# Editing a nanobody against a bacterial PqqD family protein

Target, a bacterial PqqD family protein: MSVNLLDLIPQKKLESRENEDGTITILKPKYQNKFMKKYVLPRMKKPHFNVNLDEYGSFVWKHIDGDKTVEDIGKDLQKNFSEKIEPVYERLSVFIHSLVRYKFIEFKNYHPEKEEKGSK

Starting nanobody: QVQLQESGGGLVQAGGSLRLSCAAAGRSLSDYIMGWFRQAPGKEREFVGTMWWSADIAYYADSVKGRFIISRDNAKNTVYLQMNSLKPEDTAVYYCAAAYLKNLSFFFRYYWGQGTQVTVSS

Predicted complex (target, then binder):
Amino acid sequence: MSVNLLDLIPQKKLESRENEDGTITILKPKYQNKFMKKYVLPRMKKPHFNVNLDEYGSFVWKHIDGDKTVEDIGKDLQKNFSEKIEPVYERLSVFIHSLVRYKFIEFKNYHPEKEEKGSK
Amino acid sequence: QVQLQESGGGLVQAGGSLRLSCAAAGRSLSDYIMGWFRQAPGKEREFVGTMWWSADIAYYADSVKGRFIISRDNAKNTVYLQMNSLKPEDTAVYYCAAAYLKNLSFFFRYYWGQGTQVTVSS
Repeated sequence: MSVNLLDLIPQKKLESRENEDGTITILKPKYQNKFMKKYVLPRMKKPHFNVNLDEYGSFVWKHIDGDKTVEDIGKDLQKNFSEKIEPVYERLSVFIHSLVRYKFIEFKNYHPEKEEKGSK
Repeated sequence: QVQLQESGGGLVQAGGSLRLSCAAAGRSLSDYIMGWFRQAPGKEREFVGTMWWSADIAYYADSVKGRFIISRDNAKNTVYLQMNSLKPEDTAVYYCAAAYLKNLSFFFRYYWGQGTQVTVSS
């Protein structure tokens, strides 16, 4: 039985910064394992990969607050961008999927079920 | 590129059910969102629903919510549209679509199937 994307509540897993033009850069640490984080990462000149979001992605990222649903974020997009964002929920579905795939976000209210065969 | 082929369309009475299939060839679907669209005569193509291939997460248009169910079979590389409680206004050509998932932008393209006709008689 599938879960409705619009009911899901995204939350951020990574830090970010806002650029001068209002767009967001997500800061993805180059290392996540315990040893590298403790001994290598603090000595690095550039400890993060910078992941730049466009105008629309930046808006979505700013509206991921751990409380809004995907539906709420879509309504905010429609209000701010009007026709430019349509079809909003199809676009949002693709973008949110990318954020999940890259592990930039997770959902507070989604716990994937284990498949008995043919799982990932 | 992914290639999509719909099947299962036909004539059905109002209140009836029909299951459409969309077989994919050429690529694994694991990096795609699969979708269904429809186009009635004289109307623009409209969104029906999508499902993430990698997870049981879906989104449906209000007009079909609760009546239509998208599912997938990983072994057959196939996505399905189960259409229940069909109405005459569901009459349309139904298209399977796939959107590639490695984009970090709101620009994406669908890859489209050829379409299959569904006709719901009163």

The site was mainly helical, centred on target residues Y89 to Y102 and flanked by the target's N-terminal segment. The binder's CDR2 paired with the backbone of target V3 and L5, while CDR3 reached a largely hydrophobic pocket around target Y56, V60 and F95. In CDR1, binder D31 formed a salt bridge with target R101.

All structures and effects on binding described here came from computation, and none was measured. Residues are numbered sequentially along each chain, without an antibody numbering scheme. Every edit was made to the incumbent, the best binder design at that point.

## Round 1: F106L

With F106L in CDR3, the design ranked better and became the incumbent. Leucine kept the contacts with target Y56, V60, R91, L92 and F95 and the backbone hydrogen bond to R91, while giving up G57, L77 and I85. Elsewhere, binder K102 gained contact with target Y102, binder F107 with target I85, and binder Y110 with target E90, which binder F108 no longer touched. The smaller hydrophobic side chain may have let the loop settle more comfortably.

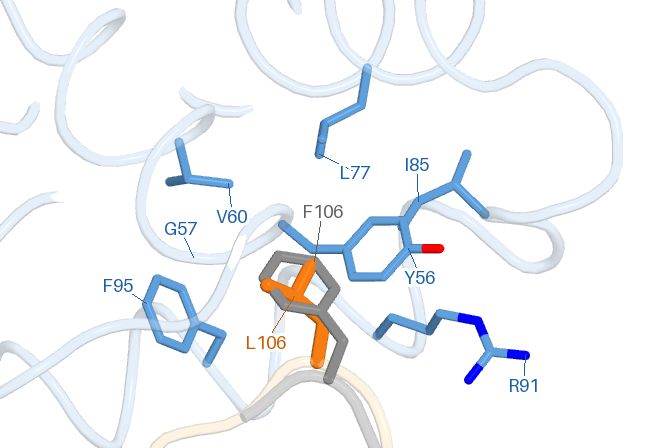
F106L, with the old side chain in gray, the new one in orange, and target residues including Y56, V60, R91 and F95 in blue. The close-ups each come from a single predicted structure, whose polar contacts are dashed; some don't hold up in repeat predictions, and the text doesn't count them.

## Round 2: I33V+D56R

I33V in CDR1 and D56R in CDR2 together left the ranking about the same and were not kept. Valine covered target V94 and H97, as isoleucine had. Arginine preserved the backbone pairing with target V3, lost a hydrogen bond to target Y110 and reached target E115.

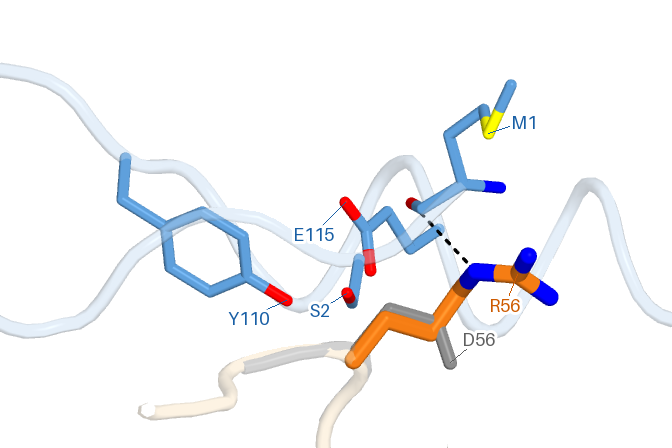
D56R beside target S2, Y110 and E115.

## Round 3: Y59D+F108I

The combination of Y59D in CDR2 and F108I in CDR3 ranked far worse and was discarded. Binder Y59 had rested against target L6 and Y89, and binder F108 against target R91 and V94. The edited nanobody could not be placed reliably, so its contacts were unknown. A charge beside hydrophobic residues and the loss of aromatic surface were both plausible costs.

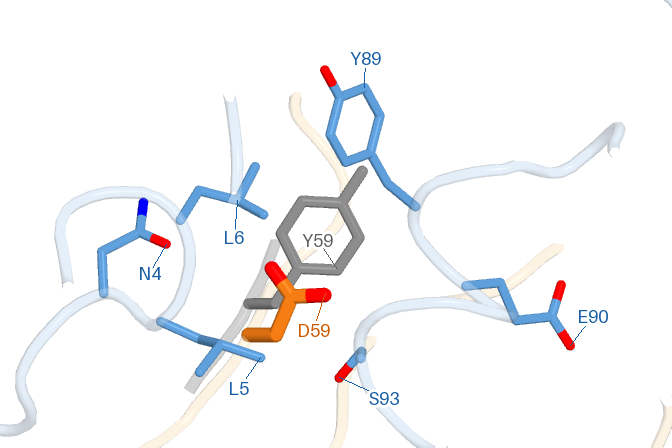
Y59D with target L5, L6, Y89 and S93.

## Round 4: D56I

D56I in CDR2 made no appreciable difference to predicted binding, and the incumbent stayed. The backbone bond to target V3 persisted, while packing against target Y110 and E115 replaced the hydrogen bond to Y110. This position seemed to work mainly through its backbone.

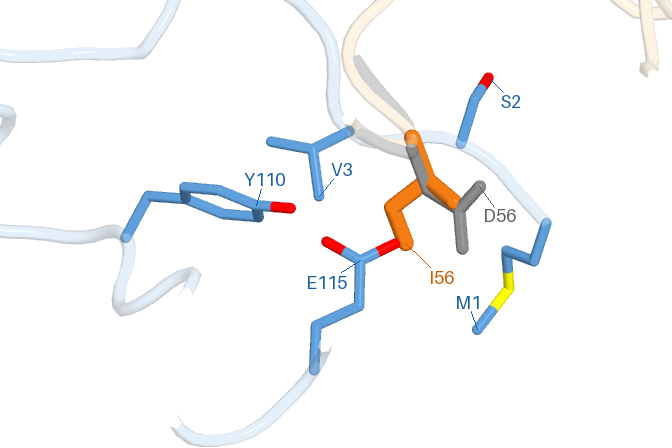
D56I near target V3, Y110 and E115.

## Round 5: I57M

After I57M in CDR2, the modelled interface deteriorated sharply, and the edit was dropped. Isoleucine had nestled among target L5, L8, F107 and Y110, of which methionine retained only L8 and Y110. Binder D56 also lost its hydrogen bond to target Y110, and new contacts from binder W53 to target H97 and V100 did not compensate. Both side chains are hydrophobic, so shape was the likely issue: branched isoleucine apparently filled this cluster better than a flexible, linear chain.

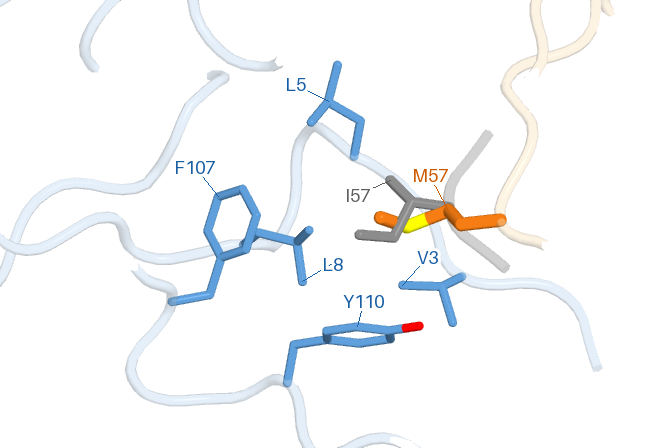
I57M among target L5, L8, F107 and Y110.

## Round 6: D56R+L106G

D56R in CDR2 with L106G in CDR3 was predicted to destabilize the complex, so the incumbent stood. Arginine still paired with target V3. Glycine made a backbone hydrogen bond to target D54 but lost all of leucine's pocket contacts, and other binder contacts with target H97, R101 and Y102 disappeared. Since D56R had been tolerated in round 2, the emptied pocket was the likelier cause, though L106G was not tested alone.

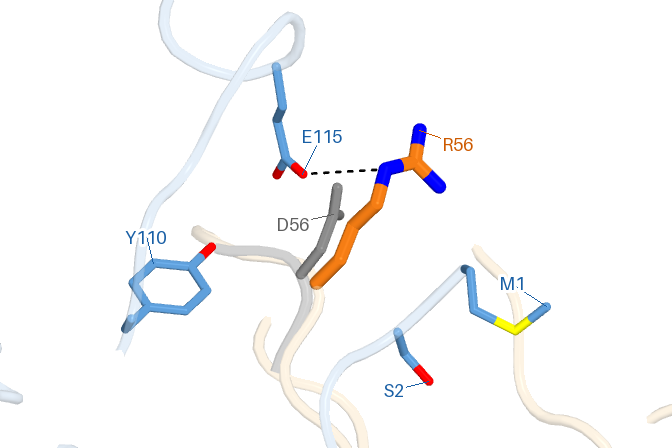
D56R with target M1, S2, Y110 and E115.

## Round 7: S30R+F107L

The modelled interaction got weaker with S30R in CDR1 and F107L in CDR3, and neither was kept. Binder S30 had made a backbone hydrogen bond to target R101, whereas arginine brought a like charge close to it. Binder F107 had lain against target Y56, I85 and R91, but leucine only grazed R91. Repulsion, lost packing or both could have been responsible.

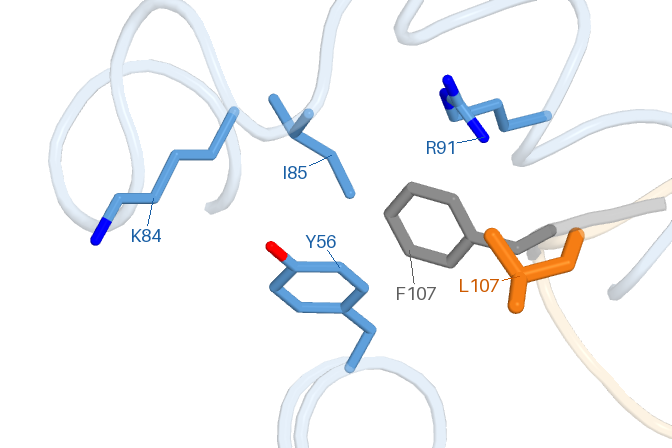
F107L beside target Y56, K84, I85 and R91.

## Round 8: D56I+A58L

The CDR2 pair D56I+A58L ranked worse and was set aside. Leucine kept the backbone bonds to target V3 and L5, and both new side chains touched target S2. However, binder residue 56 lost its bonds to target V3 and Y110, and binder A55 also left target Y110. D56I alone had been neutral, which suggested that leucine, by itself or alongside isoleucine, crowded the backbone pairing.

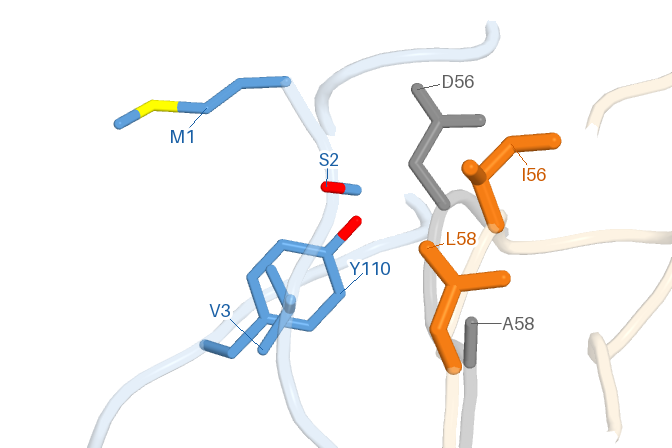
D56I+A58L next to target S2, V3 and Y110.

## Round 9: A99F

A99F in CDR3 was predicted to diminish binding and was not adopted. Phenylalanine touched target V94, just as alanine had, and binder K102 lost contact with target Y102. The ring found no new partner and may have been too bulky, although the contacts gave no clear explanation.

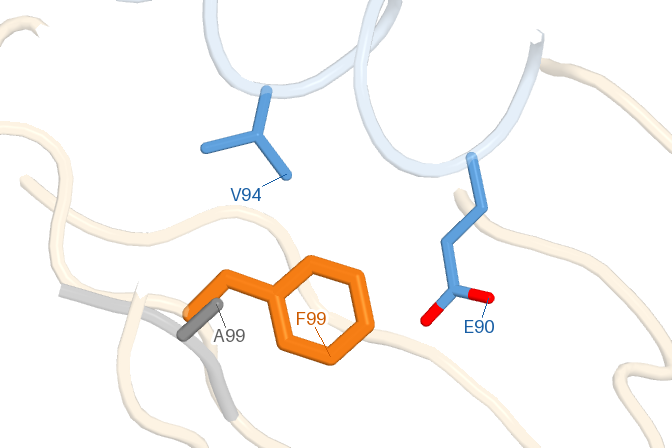
A99F with target E90 and V94.

## Round 10: S30D+W52M

With S30D in CDR1 and W52M in CDR2, the modelled interface improved, and both joined F106L in the incumbent. Aspartate kept the backbone hydrogen bond to target R101 and placed a complementary charge nearby, without forming a salt bridge. Methionine held on to target H97 and V100 but shed tryptophan's contacts with target L5, I96 and F107. Binder L101 gained contact with target Y102. Better electrostatics or relief from a bulky ring might have helped, but the two edits could not be separated.

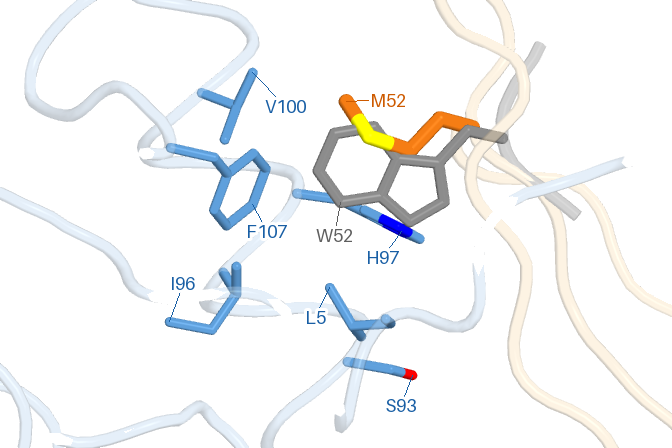
W52M among target L5, I96, H97, V100 and F107.

## Round 11: D56P

D56P in CDR2 ranked level with the new incumbent and was not carried forward. Proline lost a contact with target S2 but maintained the backbone bond to target V3. Because proline has no amide hydrogen, that bond presumably used the binder's carbonyl.

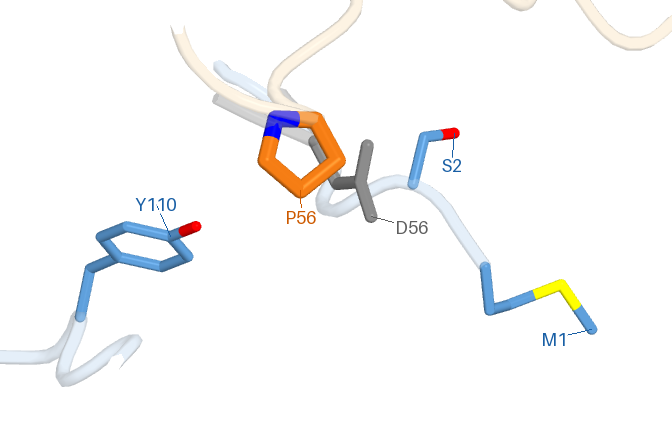
D56P near target M1, S2 and Y110.

## Round 12: K102R

Predicted binding was essentially unchanged by K102R in CDR3, so lysine stayed. Either long, positively charged side chain lay against target Y102, and arginine added no further contact.

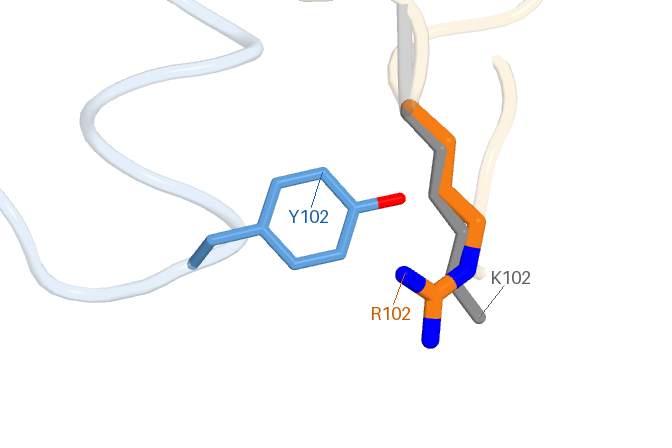
K102R beside target Y102.

## Round 13: A55L

A55L in CDR2 left the modelled interaction about as strong as before, and the incumbent was retained. Leucine, like alanine, contacted only target Y110. There appeared to be room for a larger side chain but little for it to gain.

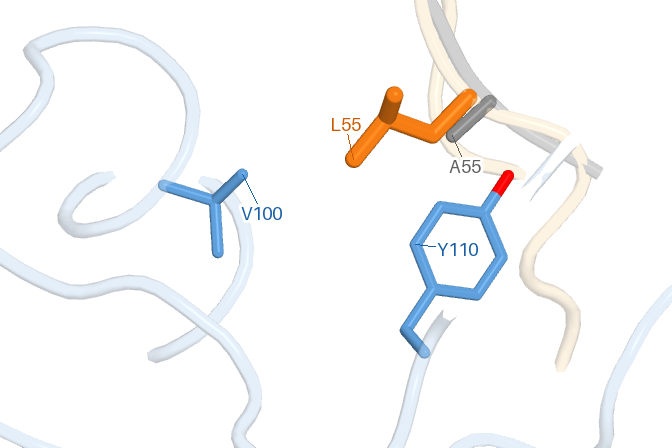
A55L with target V100 and Y110.

## Round 14: A58T

The ranking held steady with A58T in CDR2, which was not kept. Threonine preserved the backbone bonds to target V3 and L5 and added packing and a hydrogen bond with target S2, while binder Y59 reached target S93. A polar contact so near the chain's end may have been worth little.

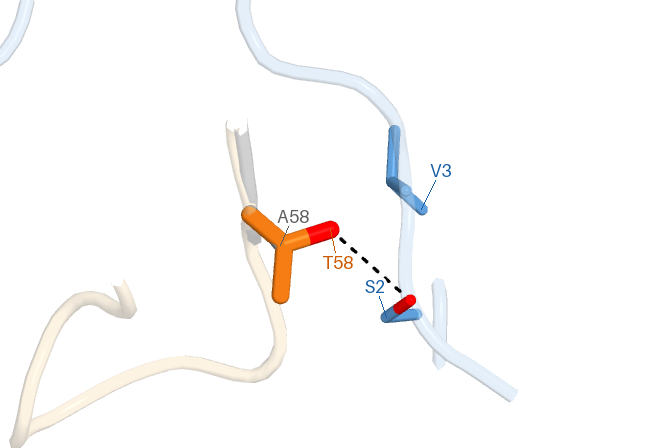
A58T next to target S2 and V3.

## Round 15: D31P+I57V

D31P in CDR1 and I57V in CDR2 were together predicted to destabilize the complex and were rejected. Proline gave up the salt bridge to target R101 and the hydrogen bond to target Y102, and binder L101 and K102 also lost hold of that tyrosine. Binder D30 picked up a salt bridge to target R101, but this did not restore the ranking. The shorter valine kept target L5 and Y110 while losing target L8 and F107. Either edit could have contributed.

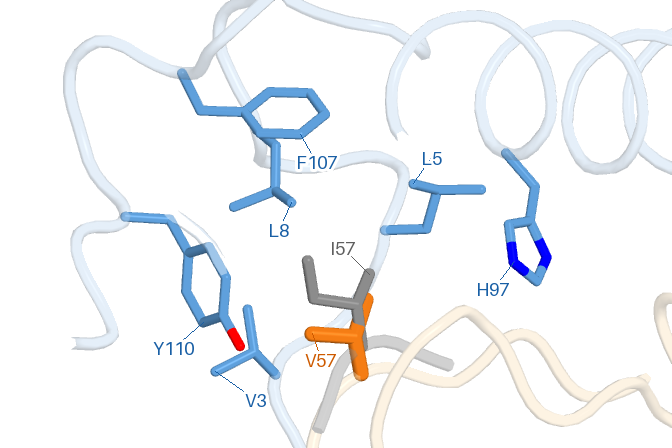
I57V among target L5, L8, F107 and Y110.

## Round 16: L106F+F108V

With L106F+F108V in CDR3, the modelled interaction got much weaker, and the incumbent remained. The restored phenylalanine reached target L77 and I85 again but lacked the backbone bond to target R91, and binder F107 lost target I85. Valine still touched target R91 and V94, with a smaller side chain. Round 1 had already favored leucine at binder position 106, and the larger effect here suggested an added cost from F108V, which was not tested alone.

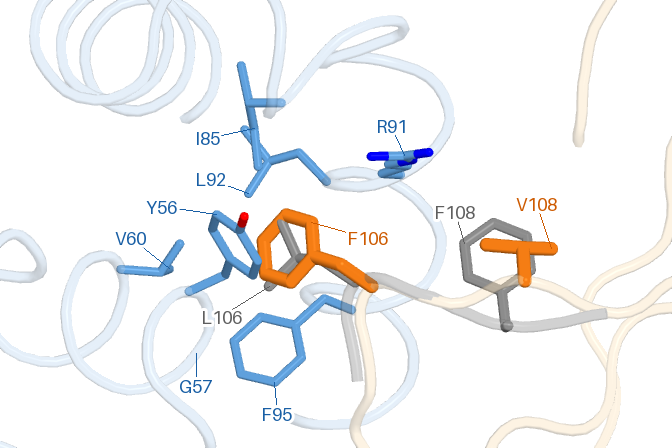
L106F+F108V with target Y56, V60, I85, R91 and F95.

## Round 17: Y59F

Y59F in CDR2 ranked about the same as the incumbent and was not adopted. The ring still lay against target L5, L6 and Y89 and now also touched S93, while binder L106 lost target L92. The tyrosine hydroxyl appeared dispensable.

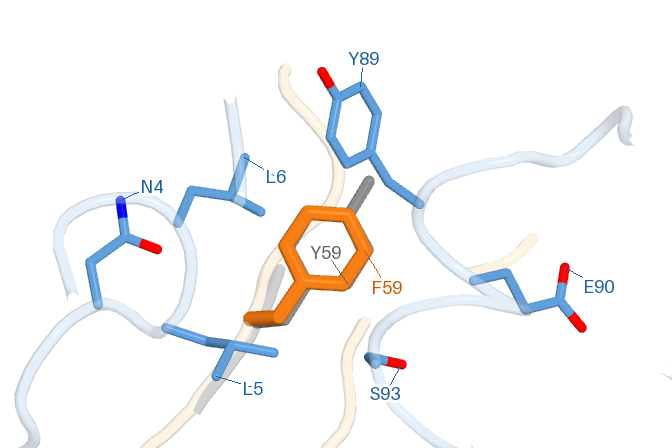
Y59F beside target L5, L6, Y89 and S93.

## The resulting design: S30D+W52M+F106L

The best design overall carried S30D+W52M+F106L. It ranked far better than the starting nanobody, and its interface was predicted with confidence.

Final sequence: QVQLQESGGGLVQAGGSLRLSCAAAGRSLDDYIMGWFRQAPGKEREFVGTMMWSADIAYYADSVKGRFIISRDNAKNTVYLQMNSLKPEDTAVYYCAAAYLKNLSLFFRYYWGQGTQVTVSS

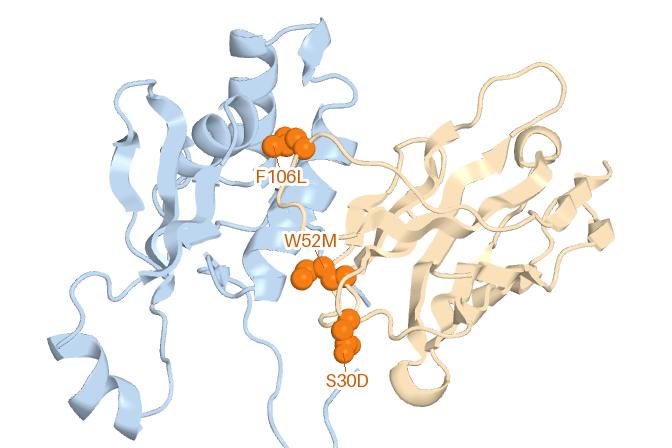
The whole final complex, with the target in pale blue, the binder in pale orange and the side chains of S30D, W52M and F106L as orange spheres.

## What this target wants from a binder

In CDR3, the predictions favored a medium-sized hydrophobic side chain at position 106, facing target Y56, V60, L92 and F95. Leucine outranked phenylalanine despite touching less of the pocket. Aromatic residues at binder 107 and 108 were also favored, although that evidence came only from paired edits, and binder 99 did better as alanine than as phenylalanine.

In CDR2, the models favored intact backbone pairing with target V3 and L5, isoleucine at binder 57, and an aromatic ring at binder 59. Binder 55 accepted leucine, 56 accepted very different side chains, and 58 accepted threonine, all without gain. In CDR1, the preferred design set acidic residues at 30 and 31 near target R101, with the benefit of S30D inseparable from that of W52M.

The predictions argued most directly against methionine at binder 57 and phenylalanine at 99. Paired edits also cautioned against arginine at binder 30, proline at 31, valine at 57, leucine at 58, aspartate at 59 and glycine at 106.